The target is a DRBM domain-containing protein from Cantharellales.

Target sequence: MPGTGRTYSAHVFGGYSRQLNNYIQSTRGRHTITWEEYPSGELHRLIWTVVIRVDGYPYGSGADYRKNIARDQAAMIALMTLGVIPVQYPY

Starting nanobody binder, numbered sequentially along the chain: QVQLQESGGGLVQAGGSLRLSCAASGTISRFDFMGWYRQAPGKQREWVAGIDSAGIAFYADFVKGRFTISRDNAKNTVFLQMNSLKPEDTAVYYCNRLLFSGSRVESPWGKGTQVTVSS

Co-folded model of the target and the binder:
């Protein structure tokens, strides 16, 4: 495709934690996934960091005040790292 | 208006080193993930390395051990130190940022910097 005119995207996302779990199950035990979760920051408003490891290697991370959001961010990145969902821009 | 500017590409002999830089203009945020992708002639773009705002580094299997990603949060800049370069590393290298606000993500891309590794 001549030229890549797009240098920016924005969207609202969800459901990546479920999609990642489904993908790992589809590999029938070929991959081990772990979810590491740590709080950090000020005690009155903790930030949750989630790191996803596949076969011991980090594949994605996310951070948010809400743990489930951080998990979904991490899952999105892990799915991109695995090549399961496409890299959006530029293609 | 968020822009990414890659630099540091060039021509290098096999076994050599290059250091790529990517400066992001705009918001400094602790809710981002920055990284490098590459696209070789005739191939799809592939992920190379990433780093979160806490400095946790992530690498594709094919480049672990040879490349190191790092970042300077105060300058909103990420670096990719590439050692032991091989001709198969020849590609355009693109910087990407995932800027999160909850379940919302903004994803600017750079224009790319050419890396050519001669045998």

All structures and effects on binding here are computed estimates, untested by experiment.

Does changing the binder's Phe58 to Met make a better or a worse binder? A better one, by prediction. Both side chains lie in CDR2, against the target strand from Pro58 to Ser61, but with Met the binder's Asp61 gains a hydrogen bond to target Tyr59. A flexible chain may fit this strand more easily than a rigid ring. This variant becomes the template, the design on which further changes are made.

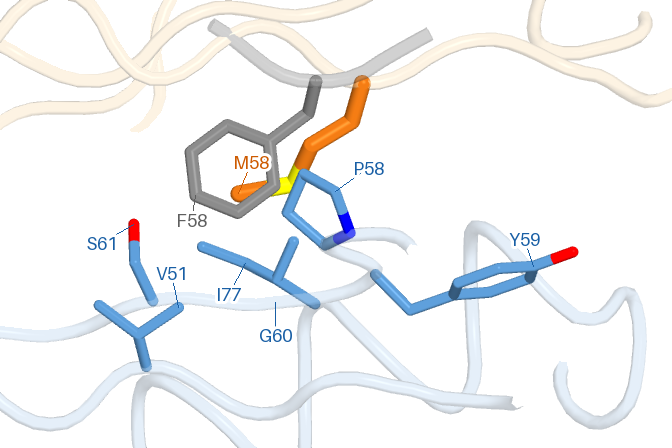
Phe58 to Met beside target Pro58 to Ser61, with the old side chain gray, the new one orange and target residues blue. Dashes in these pictures mark polar contacts in a single prediction; the description keeps to bonds found in a majority of the models.

Do Phe33 to Asp and Phe100 to Ile together weaken binding? Yes, the predicted binding is far weaker. In the template, Phe33 of CDR1 touches target Ile77, while Phe100 of CDR3 covers target Phe13, Gln73, Met76 and Ile77. The variant cannot be placed reliably on the target. A charge beside nonpolar Ile77 could be costly, as could losing either ring. The template stays.

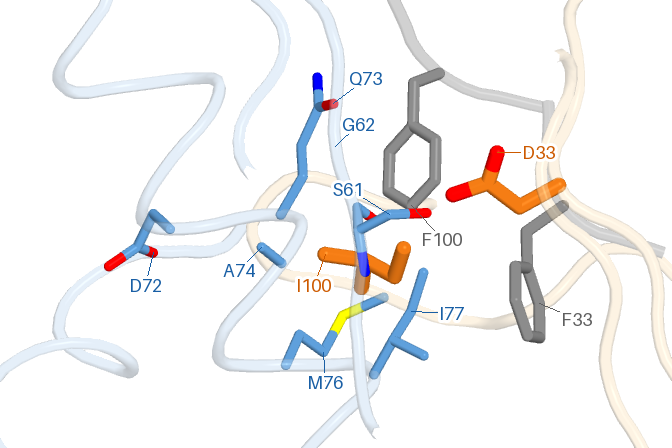
Phe33 to Asp and Phe100 to Ile, overlaid on the template's pose near target Gln73, Met76 and Ile77.

Which binds more strongly, the Met58 to Trp variant or the template? The template, by a wide predicted margin. Trp still meets target Pro58 to Gly60 but leaves Ser61, and the binder shifts. Its Asp61 and Val105 lose their hydrogen bonds to target Tyr59 and His11, and its Leu98 leaves target Met80. The double ring seems too bulky here.

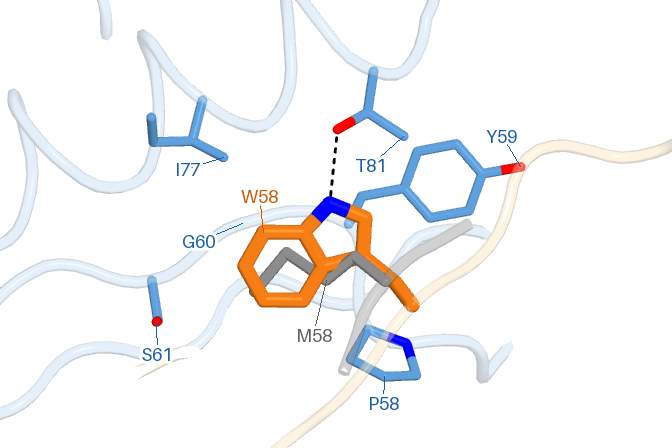
Met58 to Trp beside target Pro58, Tyr59, Gly60 and Ser61.

Is Met58 to Tyr predicted to strengthen or weaken binding? To weaken it. Tyr rests on the same strand and forms a hydrogen bond with target Ser61, but the bond from binder Asp61 to target Tyr59 disappears. That bond is missing with Phe, Trp and Tyr alike, which suggests that rings hinder the neighboring fit. Met stays.

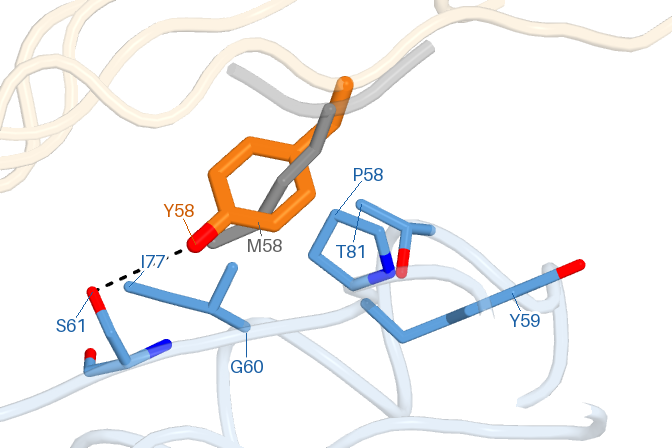
Met58 to Tyr with target Tyr59, Gly60 and Ser61.

Do Leu98 to Pro and Arg104 to Met, both in CDR3, make the binder better or worse? Better, according to the modeling. Leu98 touches target Met80, whereas Pro meets Ile77 on the same helix. Arg104 only grazes target Ala10 to Phe13, and Met finds no lasting partner.

The binder repositions, bringing its framework Trp47 against target Ile77 and Met80 and its Phe33 against target Ser61. Its Phe31, Met58 and Phe100 give up target Ala63, Ser61 and Phe13, respectively. Proline may stiffen the loop in a shape that covers the nonpolar helix face, though neither change is tested alone. Both enter the template.

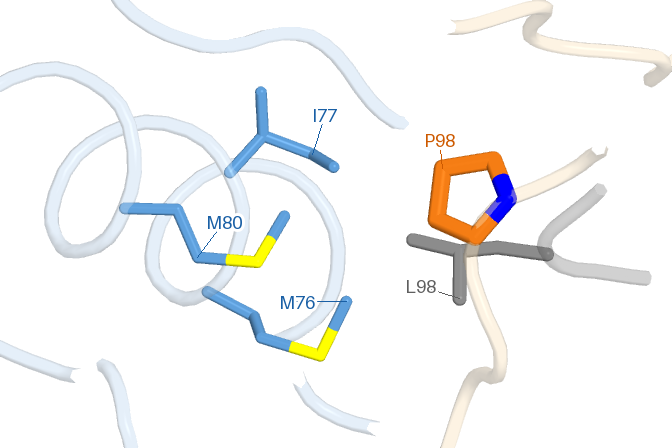
Leu98 to Pro near target Met76, Ile77 and Met80.

Would Phe31 to Ile with Tyr59 to Ile give a weaker binder? No, an equivalent one is predicted. In CDR1, Phe31 only brushes target Ala63, while Ile settles against Ala63 and Ile47. In CDR2, position 59 remains at the fringe of target Thr81. Binder Met58 trades target Ile77 for Ser61, and binder Asp61 gains a backbone hydrogen bond to target Thr81. These exchanges may balance out, and the template is kept.

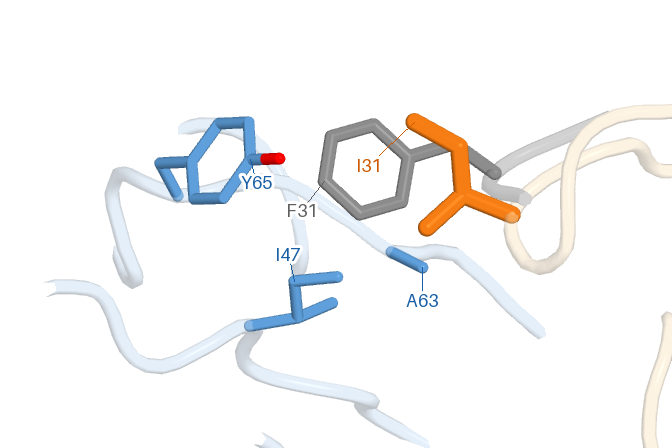
Phe31 to Ile with target Ile47, Ala63 and Tyr65.

How does a variant with Phe33 to Trp and Tyr59 to His rank against the template? The template is expected to bind far more strongly. Its Phe33 bridges target Ser61 and Ile77, and its Tyr59 hardly reaches target Thr81. The variant has no dependable modeled position. Crowding by Trp between strand and helix is a plausible cause, although His could contribute.

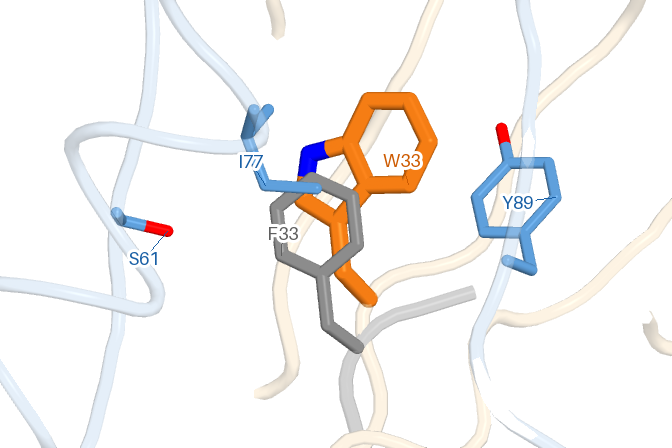
Phe33 to Trp near target Ser61 and Ile77.

Do Leu99 to Ile and Phe100 to Leu strengthen or weaken predicted binding? Neither; it stays about the same. In CDR3, Leu99 lies against target Tyr89 and Pro90, whereas Ile only skims Gln73, Met76 and Tyr89. As the binder shifts, Leu100 keeps target Gln73 and Met76 and exchanges Ile77 for Tyr16 and Asp72. Gains at one position may offset losses at the other. Neither change is kept.

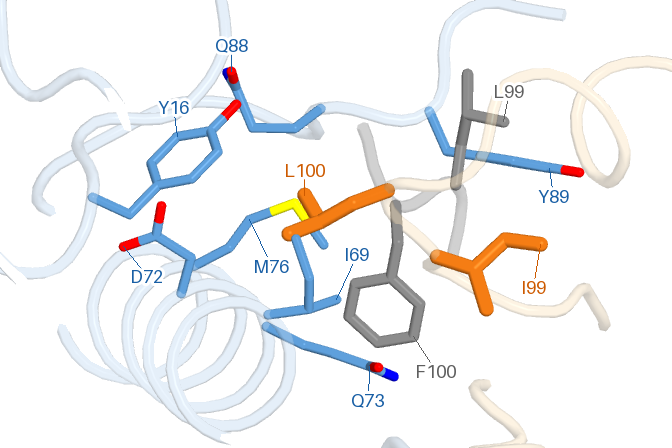
Leu99 to Ile and Phe100 to Leu among target Tyr16, Asp72, Gln73, Met76 and Tyr89.

Is the binder better or worse with Leu99 to Phe and Phe100 to Tyr? It is predicted to be better. Phe99 retains Tyr89 and Pro90 in the target's tail and adds Gln88. Tyr100 leaves target Ile77 but keeps Gln73 and Met76, reaches Tyr16, Ile69 and Asp72, and forms a hydrogen bond with Asp72. Broad rings probably suit both surfaces, though their separate shares are unknown. This variant is the new template.

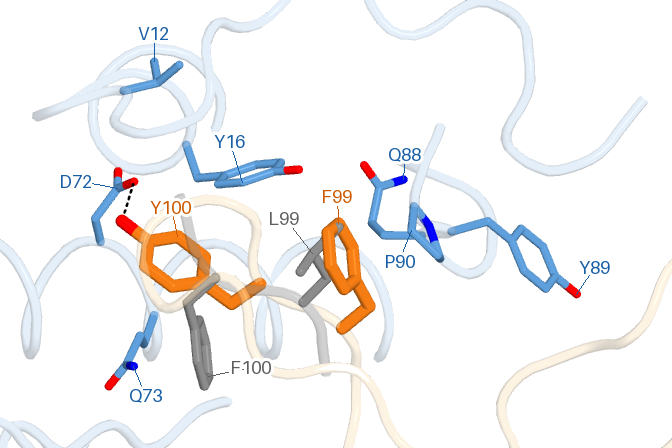
Leu99 to Phe and Phe100 to Tyr with target Tyr16, Asp72, Gln73 and Gln88 to Pro90.

Does Arg30 to His weaken binding? No, the two are modeled as equivalent. In CDR1, Arg30 only glances off target Ile47 and Tyr65, while His rests against Ile47. A closer contact at this edge apparently adds little, and the template keeps Arg.

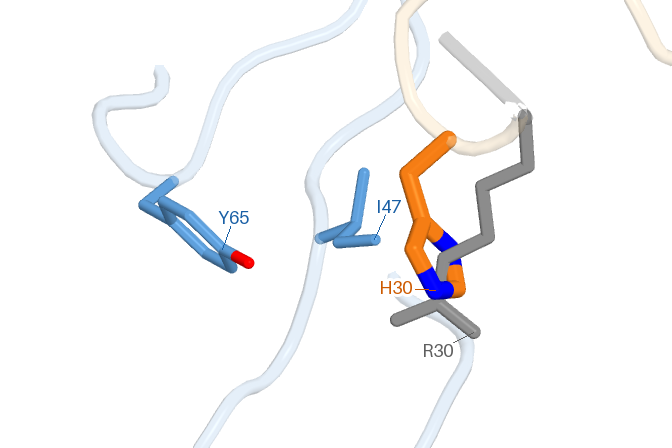
Arg30 to His beside target Ile47 and Tyr65.

Which holds the target more tightly, the template or a variant with Phe33 to Tyr and Ser101 to Leu? The template, and the predicted gap is large. Its Phe33 sits against target Ser61 and Ile77, and its Ser101, in CDR3, brushes the target loop at Ser9 and Ala10. No trustworthy placement emerges for the variant, so contacts cannot settle the cause. A buried hydroxyl at 33 or added bulk at 101 might be responsible.

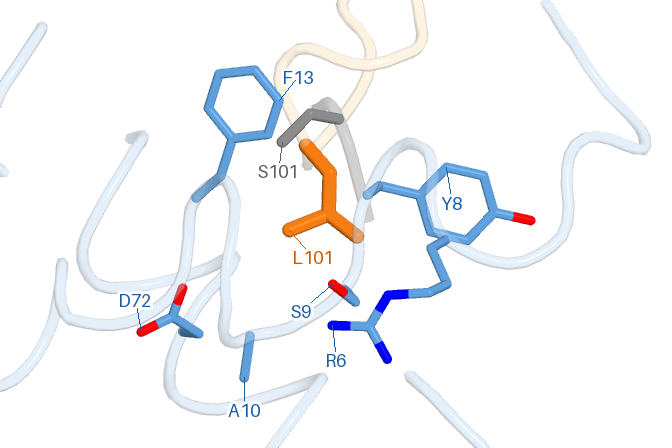
Ser101 to Leu near target Tyr8, Ser9 and Ala10.

Are Tyr59 to Phe and Tyr100 to Phe expected to strengthen or weaken binding? Neither; it is comparable. Binder position 59 still only grazes target Thr81. Phe100 covers the same target residues as Tyr but lacks the hydrogen bond to Asp72, while binder Arg30 and Lys64 gain contacts with target Ile47 and Tyr57. The ring's fit may matter more than its hydroxyl, unless those gains mask a loss. The template is unchanged.

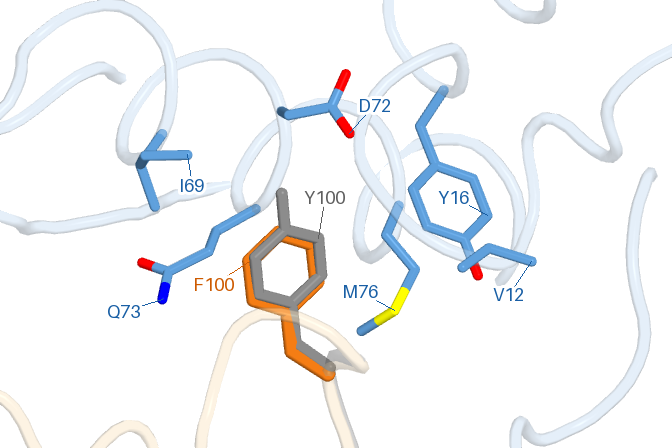
Tyr100 to Phe among target Tyr16, Ile69, Asp72, Gln73 and Met76.

Do Phe33 to Tyr and Tyr100 to Met yield a better or a worse binder? A much worse one, by prediction. Tyr33 keeps target Ile77 but loses Ser61. Met100 touches only target Phe13 and Ile69, abandoning Tyr16, Asp72, Gln73 and Met76. The binder shifts, and its Trp47 loses target Ile77, Met80 and Thr81. New contacts from binder Ser103 and Met104 to target His11 through Phe13 apparently cannot replace the hold on the helix. Both changes are dropped.

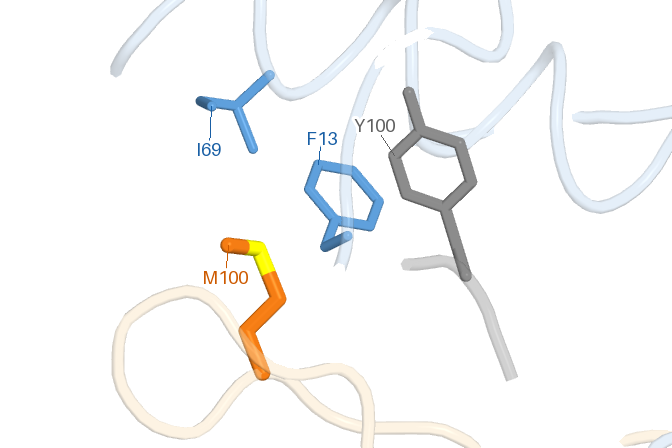
Tyr100 to Met near target Phe13 and Ile69, with the template overlaid on the variant's pose.

Is the binder weaker with Arg30 to Phe and Phe31 to Ser? No, its predicted binding is similar. Arg30 skims target Ile47 and Tyr65, and Phe31 lies against both, while neither replacement keeps a steady contact. This part of CDR1 therefore seems to contribute little. The template stays.

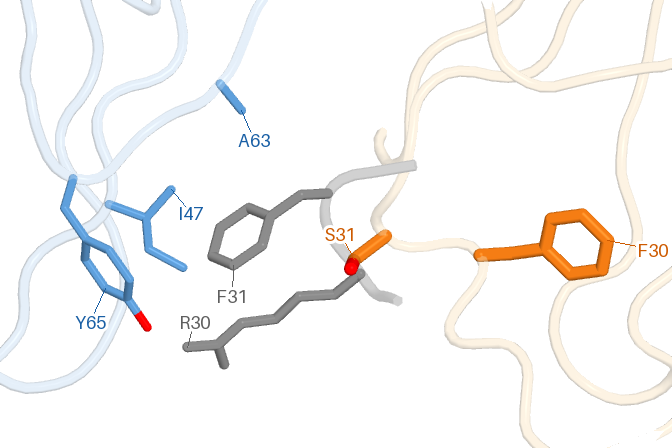
Arg30 to Phe and Phe31 to Ser near target Ile47, Ala63 and Tyr65.

Ranked against the template, how does Tyr100 to Leu with Gly102 to Pro fare? The template's computed binding is far stronger. Leu100 gives up all of Tyr's partners and touches only target Ile77. Neither Gly nor Pro at 102 holds the target steadily. The binder moves, and its Met58, Phe99 and Glu106 lose target Pro58, Gln88 and Pro90, respectively. Since Leu100 is tolerated in an earlier variant, proline may be distorting CDR3, but the changes are not separated. Neither is kept.

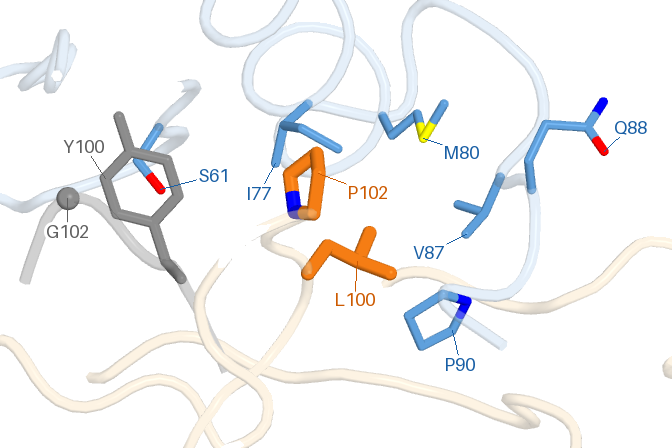
Tyr100 to Leu and Gly102 to Pro near target Ile77, Met80 and Gln88, with the template overlaid on the variant's pose.

Do Phe31 to Ser and Ser101 to Val raise or lower predicted affinity? Neither; it holds about level. Ser31 lets go of target Ile47 and Tyr65. Where Ser101 brushes target Ser9 and Ala10, Val meets Tyr16, Asp72 and Gln73, with a backbone hydrogen bond to Gln73. In the shifted complex, binder Phe99 gains target Gln73 and Met76, while Tyr100 leaves Tyr16 and Asp72 and bonds to target Asp64. Val seems to take over part of Tyr100's role, and the template is retained.

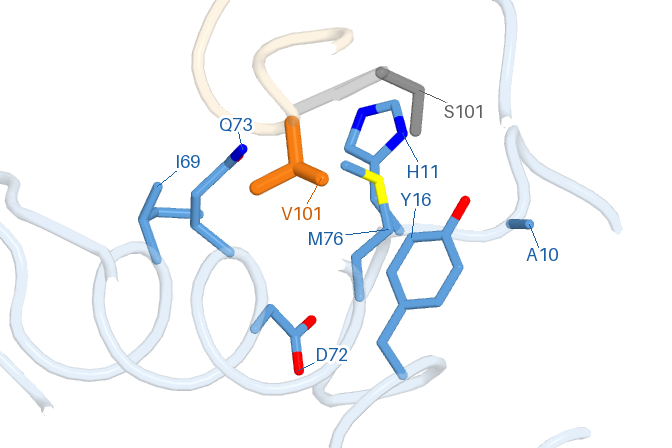
Ser101 to Val with target Tyr16, Asp72 and Gln73.

Do Phe33 to Trp and Asp52 to Asn make a better or a worse binder? A far worse one, the modeling indicates. Both original residues touch target Ser61, with Asp52 of CDR2 forming a hydrogen bond to it and Phe33 also meeting Ile77. The variant finds no convincing placement. Trp may crowd the site, or neutral Asn may accept the hydrogen bond less well. The template stands.

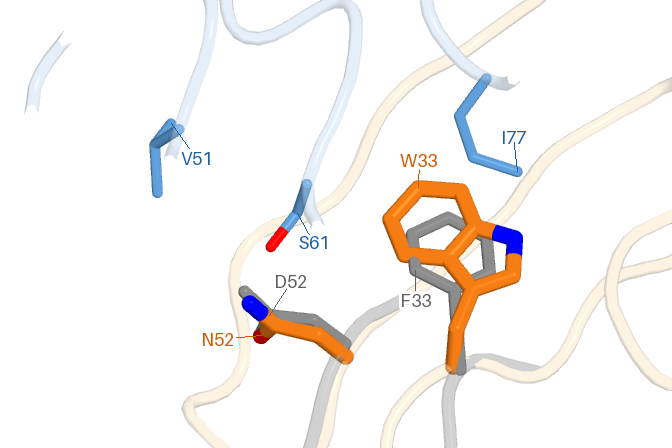
Phe33 to Trp and Asp52 to Asn, overlaid on the template's pose near target Ser61 and Ile77.

The best design carries Phe58 to Met, Leu98 to Pro, Leu99 to Phe, Phe100 to Tyr and Arg104 to Met. It is predicted to bind far better than the starting nanobody, and its interface is modeled with confidence.

Final sequence: QVQLQESGGGLVQAGGSLRLSCAASGTISRFDFMGWYRQAPGKQREWVAGIDSAGIAMYADFVKGRFTISRDNAKNTVFLQMNSLKPEDTAVYYCNRPFYSGSMVESPWGKGTQVTVSS

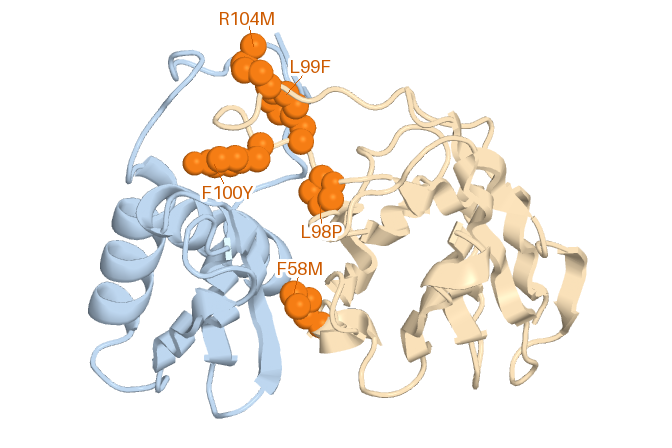
The whole final complex, with the target pale blue, the binder pale orange and side chains that differ from the start as orange spheres.

The predictions favor a binder that covers target Ile77, Met80 and Thr81 with largely nonpolar side chains, here Phe33, Trp47 and Pro98. Along the target strand from Pro58 to Ser61, they favor flexible Met at binder position 58, with binder Asp52 and Asp61 hydrogen bonding to target Ser61 and Tyr59. In CDR3, they favor Phe99 against target Gln88 to Pro90, together with Tyr or Phe at 100 against target Tyr16, Ile69, Asp72, Gln73 and Met76. Binder positions 30 and 31 appear forgiving, and 59 accepts Ile or Phe.

The predictions argue against rings at binder position 58, especially Trp, and against pairing Leu100 with Pro102. They also favor leaving Phe33 alone: every variant replacing it is modeled as far worse, although each carries a second change that could share the blame.